# Binding the edge of a β-sheet

An exposed β-strand poses a chemical problem. Its backbone amides and carbonyls can already hydrogen-bond to water, so a binder has to replace those bonds while also accommodating the side chains around them. Here many of those side chains are charged, with acids and arginines interspersed among hydrophobic groups.

Our target is a bacterial protein containing a calcium/calmodulin-dependent protein kinase II association domain.

Target sequence: MTKNDIEALFDEWNGALQSGDPAHVTALYERDAILLPTISNQVRHNHAEISDYFSDFLALGPWGRIDEANIRRFDGLAINSGIYTFQFNDGSSVQARFSFVYRWNGSRWMIIEHHSSRLPECGQPG

We start from an 86-residue minibinder: NKKIKVIVSVYPDENAPGPALNIYLNYKLDGIEYYNTYHQEYDSKSKLYKSKFFSGIEIKELSKDVFLITFTDKKGKTKELIYKIQ

Modelled complex:
């Protein structure tokens, strides 16, 4: 199966989660990217704050799967919004609604915005 | 409401815990390129592949690698497509 370039960015991000190193994940974000993370109430405004979040998140051993993705590609910018599921080392899981906004920097796509929120309704289709 | 050309691809999800398919849609609308992915899990009661989160697409296996894909719009109107995995 061949994925388009924007779908592949999720796979890269998900693989970085499995590295166990917050710096690998943080490197995929622009310096001043905004992260609204799944399991913290605090908005993250820069690499230091984003890395701090992923220090906690990666300790859980996450691996992700796309349940639904909706990609819109513009000139130099792409948006992927949908639902993903994370499973963790302890056997638990979380589902969340997400948006990734990517910007081309001349060499690669970088995350500039990332919003992830738990589903508000248990089991209800959207 | 506009006429658009949609490229459809369906592939098994070999990493899922049970029988599952991923359906991919690619189209262009008003100068914007769209790619949509829906994960479809097999429901043994209905014998359909369905998404837990999106009800607009259902997939029925007709024979090996041949599927009937039913698209339902928000008004309940349906369109069908026969898809064969190469």
């Amino acid at each position: 199966m061949t994925k388009n370039d924007i779908e592949a960015l999720f796979d890269e991000w998900n693989g970085a989660l499995q590295s166990g190193d917050p710096a690998h994940v943080t490197a995929l974000y622009e310096r001043d990217a905004i992260l609204l993370p799944t399991i913290s109430n605090q908005v993250r405004h820069n690499h230091a704050e984003i890395s701090d979040y992923f220090s906690d998140f990666l300790a859980l051993g996450p691996w992700g799967r796309i349940d639904e993705a909706n990609i819109r590609r513009f000139d130099g910018l792409a948006i992927n919004s949908g639902i993903y599921t994370f499973q963790f080392n302890d056997g638990s899981s979380v589902q969340a609604r997400f948006s990734f906004v990517y910007r081309w920097n001349g060499s690669r796509w970088m995350i500039i915005e990332h919003h992830s929120s738990r589903l508000p309704e248990c089991g209800q289709p959207g | 409401n506009k006429k658009i050309k949609v490229i459809v691809s369906v592939y098994p999800d070999e990493n899922a815990p049970g029988p599952a398919l991923n359906i991919y849609l690619n189209y262009k609308l008003d100068g914007i390129e769209y790619y949509n992915t829906y994960h479809q899990e097999y429901d043994s009661k209905s014998k359909l592949y369905k998404s837990k989160f999106f009800s607009g697409i259902e997939i029925k296996e007709l024979s090996k690698d041949v599927f009937l894909i039913t698209f339902t719009d928000k008004k309940g109107k349906t369109k069908e497509l026969i898809y064969k995995i190469q």

All structures here are predicted, and every change in binding comes from a computational assessment of those interfaces, not from measurement.

The binder's third strand runs alongside the target's edge, with binder residues 33, 35, 37 and 39 making backbone hydrogen bonds to target Arg73, Ile71, Ala69 and Asp67, respectively. Each variant is built from and compared with the template, meaning the best design so far.

## The paired strand and nearby loops

We begin with T37I+H39T. Besides their backbone bonds, binder Thr37 hydrogen-bonds to target Glu7, and binder His39 rests against target Asp67. Computed binding goes down, and no reliable complex emerges. Isoleucine cannot make threonine's side-chain bond, which may matter, but we cannot separate the two substitutions.

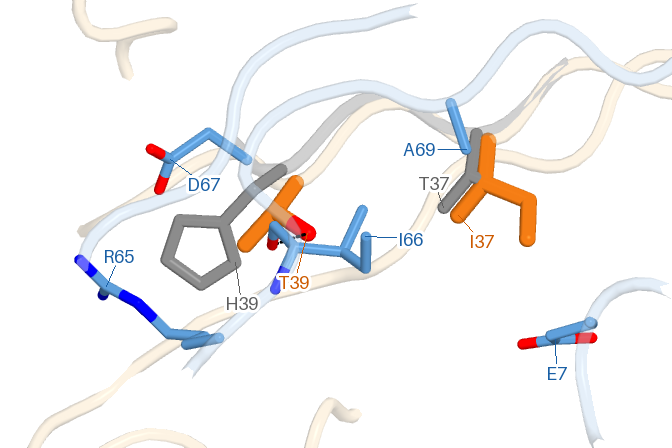
T37I+H39T near target Glu7, Asp67 and Ala69, with old side chains in gray, new ones in orange and target residues in blue. Throughout, dashed lines are the polar contacts of just the one model drawn; the text goes by what most predictions agree on, which may be fewer bonds.

Y34P+F53N replaces two binder rings: Tyr34 lies against target Arg72, and Phe53 reaches from a loop to target Asp67, Ile83, Gln95 and Leu119. The calculation disfavors the variant and cannot place it with confidence. Proline may distort the strand, and either substitution could cost packing.

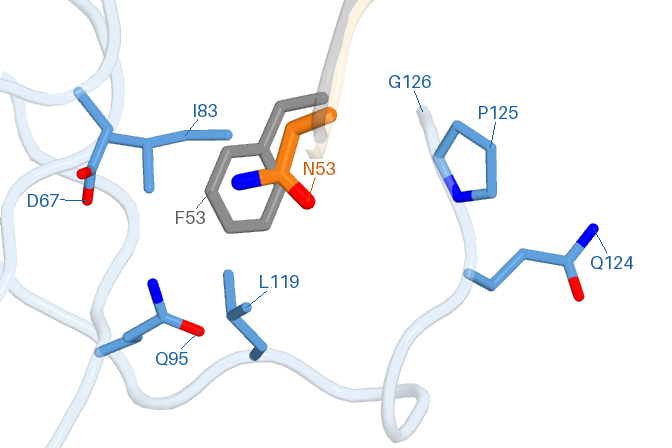
F53N, overlaid on the template's pose, near target Asp67, Ile83, Gln95 and Leu119.

D13R reverses the charge of a binder loop residue that grazes target Arg65. Predicted affinity falls. The binding geometry becomes uncertain, so repulsion between the two arginines is only a plausible explanation.

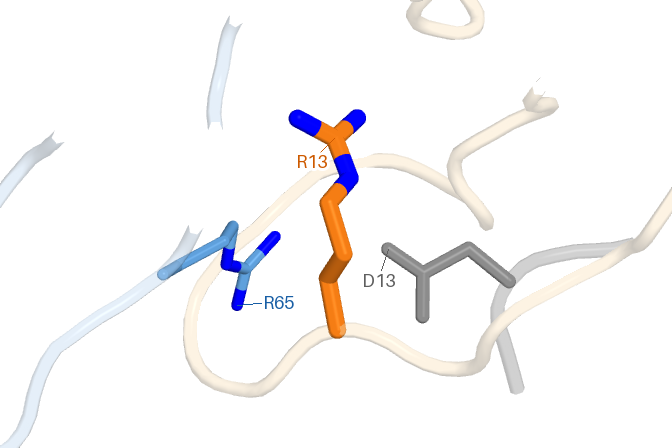
D13R, overlaid on the template's pose, beside target Arg65.

D13E+N36T lengthens that same acid and replaces binder Asn36, which hydrogen-bonds from the paired strand to target Asn70. Computed binding is essentially unchanged, and we keep the starting template. Thr36 preserves the bond, Glu13 has no persistent partner, and binder Tyr35 picks up contacts with target Glu7. The modest changes in chemistry seem to be tolerated together.

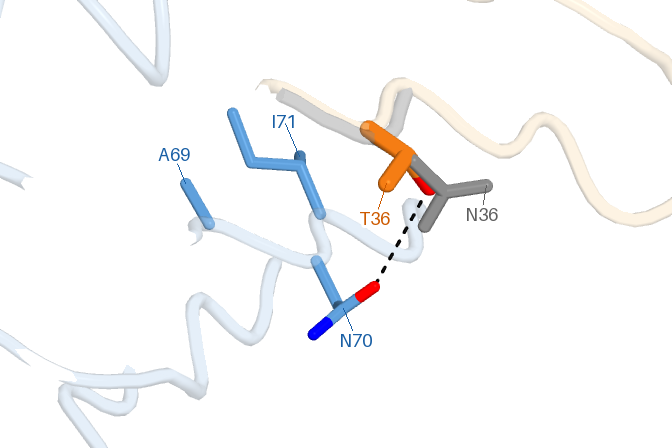
N36T with target Ala69, Asn70 and Ile71.

## The neighboring strands and the loop by target Trp63

In Y11R+N22Y, the old Tyr11 on the binder's first strand touches target Met1, while Asn22 on its second strand has no lasting contact. Predicted affinity rises, and this becomes the template. Tyr22 brushes target Arg65 and Ile66, and Arg11 finds no regular partner. Meanwhile, binder Thr37 loses its bond to target Glu7, and binder Lys52 comes near the similarly charged target Arg65. These contacts do not readily explain the gain.

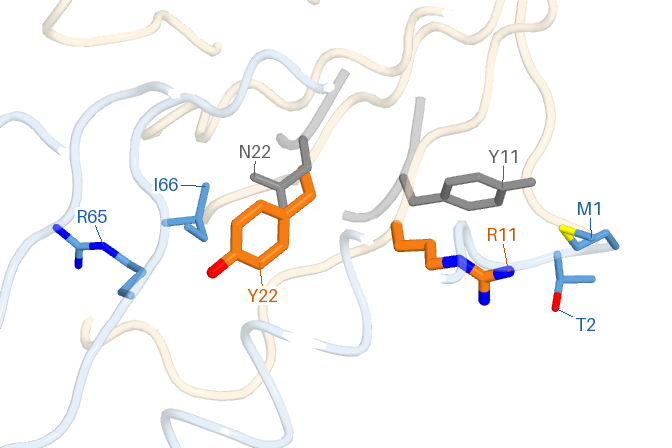
Y11R+N22Y with target Met1, Thr2, Arg65 and Ile66.

N15I changes a binder loop asparagine that sits against target Trp63. It is predicted to impair binding severely, leaving no dependable arrangement of the two proteins. A hydrophobic group might seem a natural neighbor for tryptophan, but this loop may need asparagine's polarity or backbone preferences.

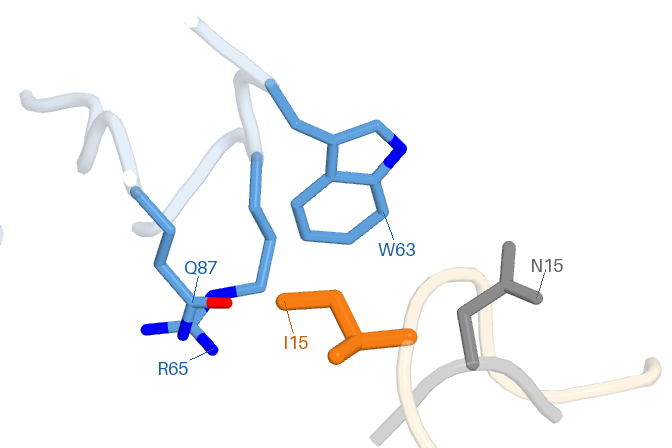
N15I, overlaid on the template's pose, near target Trp63, Arg65 and Gln87.

## Side chains along the paired strand

Y35Q replaces a binder tyrosine that contacts target Asn4, Glu7 and Ile71 and hydrogen-bonds to Glu7. The variant is superior by the score, so we carry it forward. Gln35 keeps the Glu7 bond, along with the packing and backbone bond at Ile71. Binder Tyr24 now bonds to Glu7 too, and binder Glu33 settles against target Arg73. A slimmer polar side chain probably lets its neighbors fit more closely.

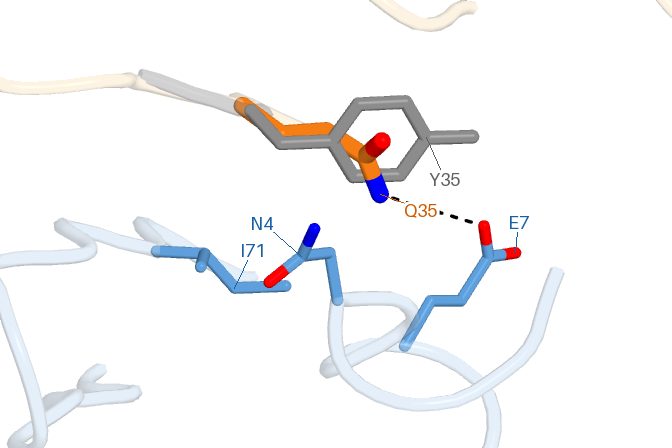
Y35Q among target Asn4, Glu7 and Ile71.

Now consider Q35E+T37K. Binder Gln35 bonds to target Glu7, and binder Thr37 lies against target Ala69. The pair is disfavored by the calculation. Both backbone bonds survive, and Lys37 forms a salt bridge with Glu7 and touches target Ile66. However, Glu35 brings a negative charge close to Glu7, and that repulsion may outweigh the new attraction.

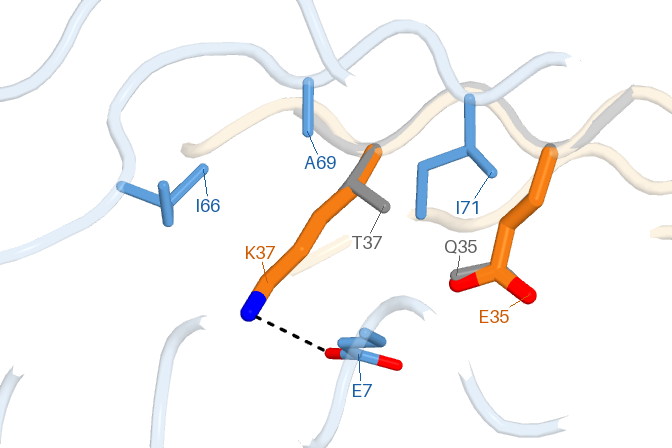
Q35E+T37K with target Glu7, Ile66, Ala69 and Ile71.

E33I+Q35M puts hydrophobic groups where binder Glu33 makes a salt bridge with target Arg73 and binder Gln35 bonds to target Glu7. The result is inferior by the score. Ile33 still touches Arg73, and Met35 contacts target Asn4, Glu7 and Ile71, but both polar side-chain interactions disappear. Packing apparently does not make up for them.

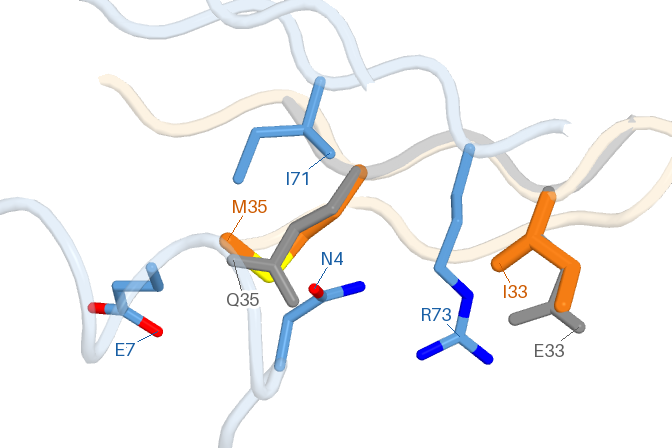
E33I+Q35M beside target Asn4, Glu7, Ile71 and Arg73.

G31A+Y38T alters a binder loop glycine that skims target Arg73 and a strand tyrosine that leans on target Glu68. Computed binding goes down sharply, and the model cannot settle on a complex. The loop may need glycine's flexibility, threonine may be too short to cover Glu68, or both.

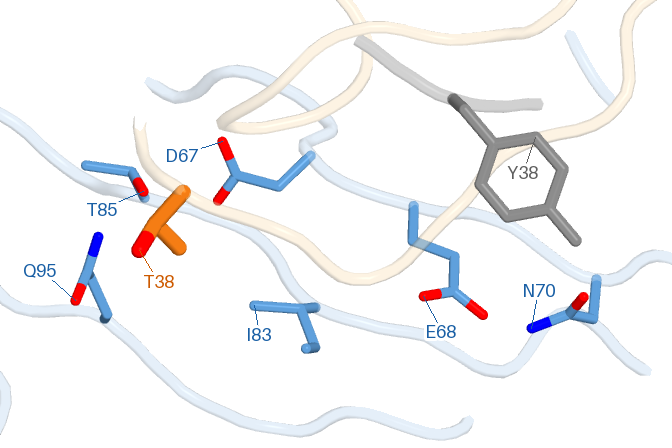
Y38T, overlaid on the template's pose, near target Asp67, Glu68, Asn70 and Ile83.

With N36H+T37S, we return to binder Asn36, bonded to target Asn70, and binder Thr37, resting on target Ala69. The calculation favors this pair, which joins the template. His36 both bonds to Asn70 and lies against it. Ser37 retains only the backbone bond, while binder Tyr22 gains a hydrogen bond to the backbone of target Ile66. The added ring surface may help, as may the room left by threonine's methyl group.

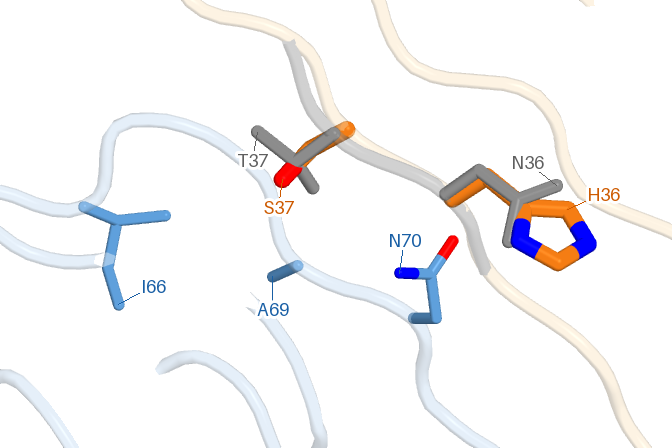
N36H+T37S with target Ile66, Ala69 and Asn70.

Q35E+H36R introduces charges where binder Gln35 meets target Ile71 and binder His36 meets target Asn70. Predicted affinity falls steeply, with no trustworthy structure to inspect. Glu35 may again repel target Glu7, and arginine may fit poorly in histidine's place.

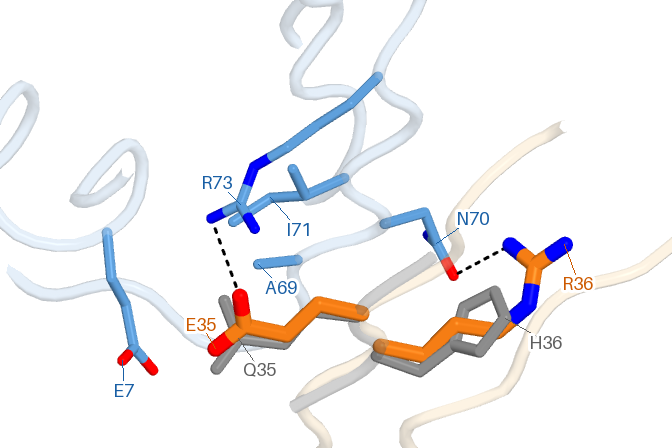
Q35E+H36R near target Glu7, Asn70, Ile71 and Arg73.

## The flanks and center of the interface

F53Y adds a hydroxyl to the binder ring that touches target Asp67, Ile83, Gln95 and Leu119. Predicted affinity holds about level, so the template keeps phenylalanine. Tyrosine maintains these contacts except for Gln95, suggesting that the shared ring does most of the work.

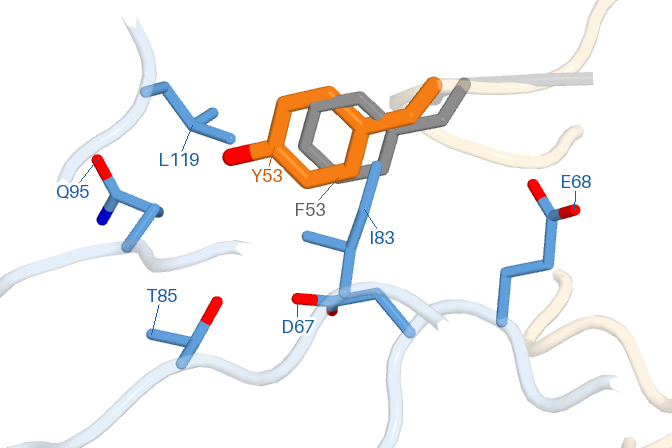
F53Y among target Asp67, Ile83, Gln95 and Leu119.

I7D+P19K changes Ile7 on the binder's first strand and Pro19 in one of its loops, neither in sustained contact with the target. Computed binding goes up, and we adopt both substitutions. Neither new residue engages the target consistently, so direct contacts leave the gain unexplained. An effect on binder shape or charge distribution is possible.

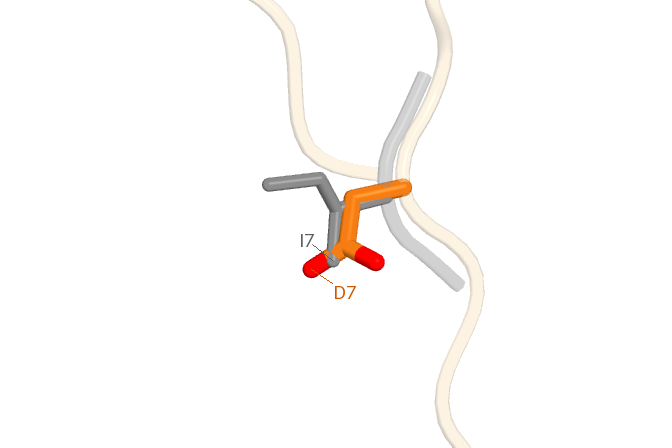
I7D on the binder, with no target residue close enough to draw.

H36R+S37T replaces binder His36, which bonds to and covers target Asn70, and binder Ser37, paired through its backbone with target Ala69. This variant is far inferior by the score. Thr37 keeps the backbone bond, but Arg36 only grazes Ala69 and Asn70. Binder Tyr22 loses its bond to target Ile66, and binder Glu33 and Gln35 lose packing against target Arg73 and Asn4. Since earlier templates accommodate Thr37, arginine is the likelier cause, although it is never tested alone.

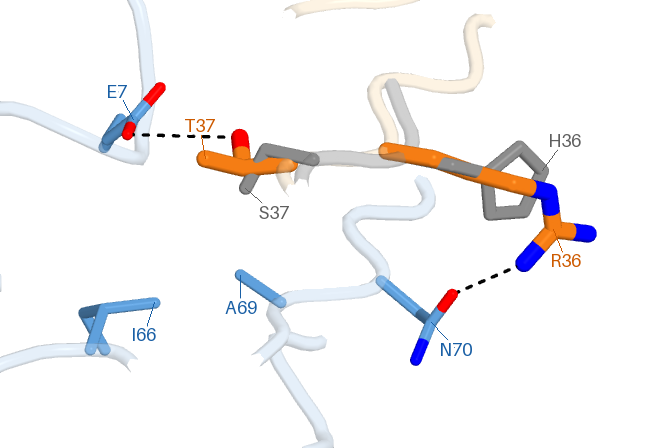
H36R+S37T with target Glu7, Ile66, Ala69 and Asn70.

K52L+F53E changes the binder loop where Lys52 lightly touches target Gln95 and Gly126, and Phe53 covers target Asp67, Ile83 and Leu119. The pair is predicted to impair binding greatly. Neither new residue holds a contact. Glutamate is probably a poor match for a hydrophobic patch bordered by an acid, though losing the lysine may contribute.

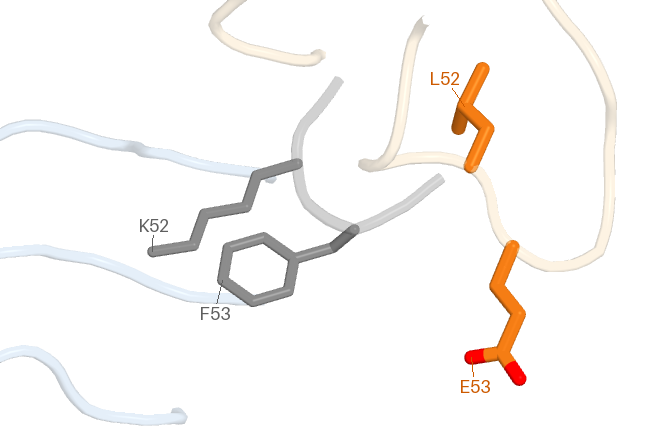
K52L+F53E, with the template overlaid on the new pose and no target residue close enough to draw.

## What this target asks of a binder

The best design is the template that emerges from I7D+P19K. It carries I7D+Y11R+P19K+N22Y+Y35Q+N36H+T37S, has a confidently predicted interface, and is far superior to the start by the score.

Its sequence is: NKKIKVDVSVRPDENAPGKALYIYLNYKLDGIEYQHSYHQEYDSKSKLYKSKFFSGIEIKELSKDVFLITFTDKKGKTKELIYKIQ

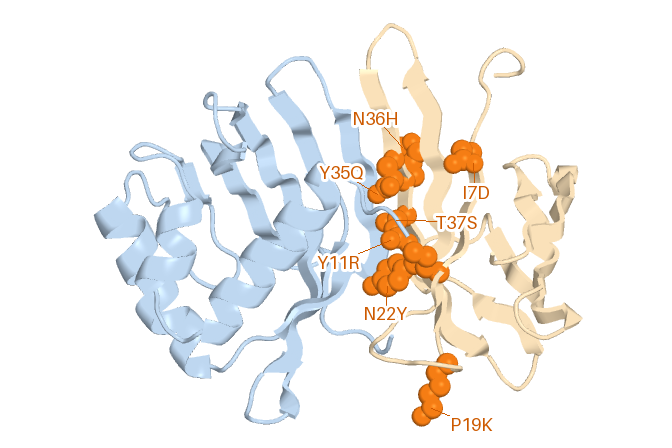
The whole final complex, with the target in pale blue, the binder in pale orange and side chains that differ from the start as orange spheres.

The predictions favor a binder that pairs its backbone with the target's edge through positions 33, 35, 37 and 39, and lines that strand with polar side chains. They prefer Glu33 by target Arg73, neutral Gln35 against target Ile71, and His36 at target Asn70 together with a small Ser37.

Around this strand, the favored design supplies polar partners. Binder Arg11 and Glu41 form salt bridges with target Glu7 and Arg65, respectively, while binder Tyr24 hydrogen-bonds to target Glu7 and binder Tyr22 to the backbone of target Ile66. It also keeps binder Asn15 against target Trp63, binder Tyr34 and Tyr38 over target Arg72 and Glu68, and an aromatic ring at binder position 53 over target Ile83 and Leu119.

On the binder, the calculation argues directly against arginine at 13 and isoleucine at 15. Paired substitutions suggest, less decisively, avoiding an acid at 35 or 53, arginine at 36, proline within the paired strand, and hydrophobic replacements for that strand's polar side chains.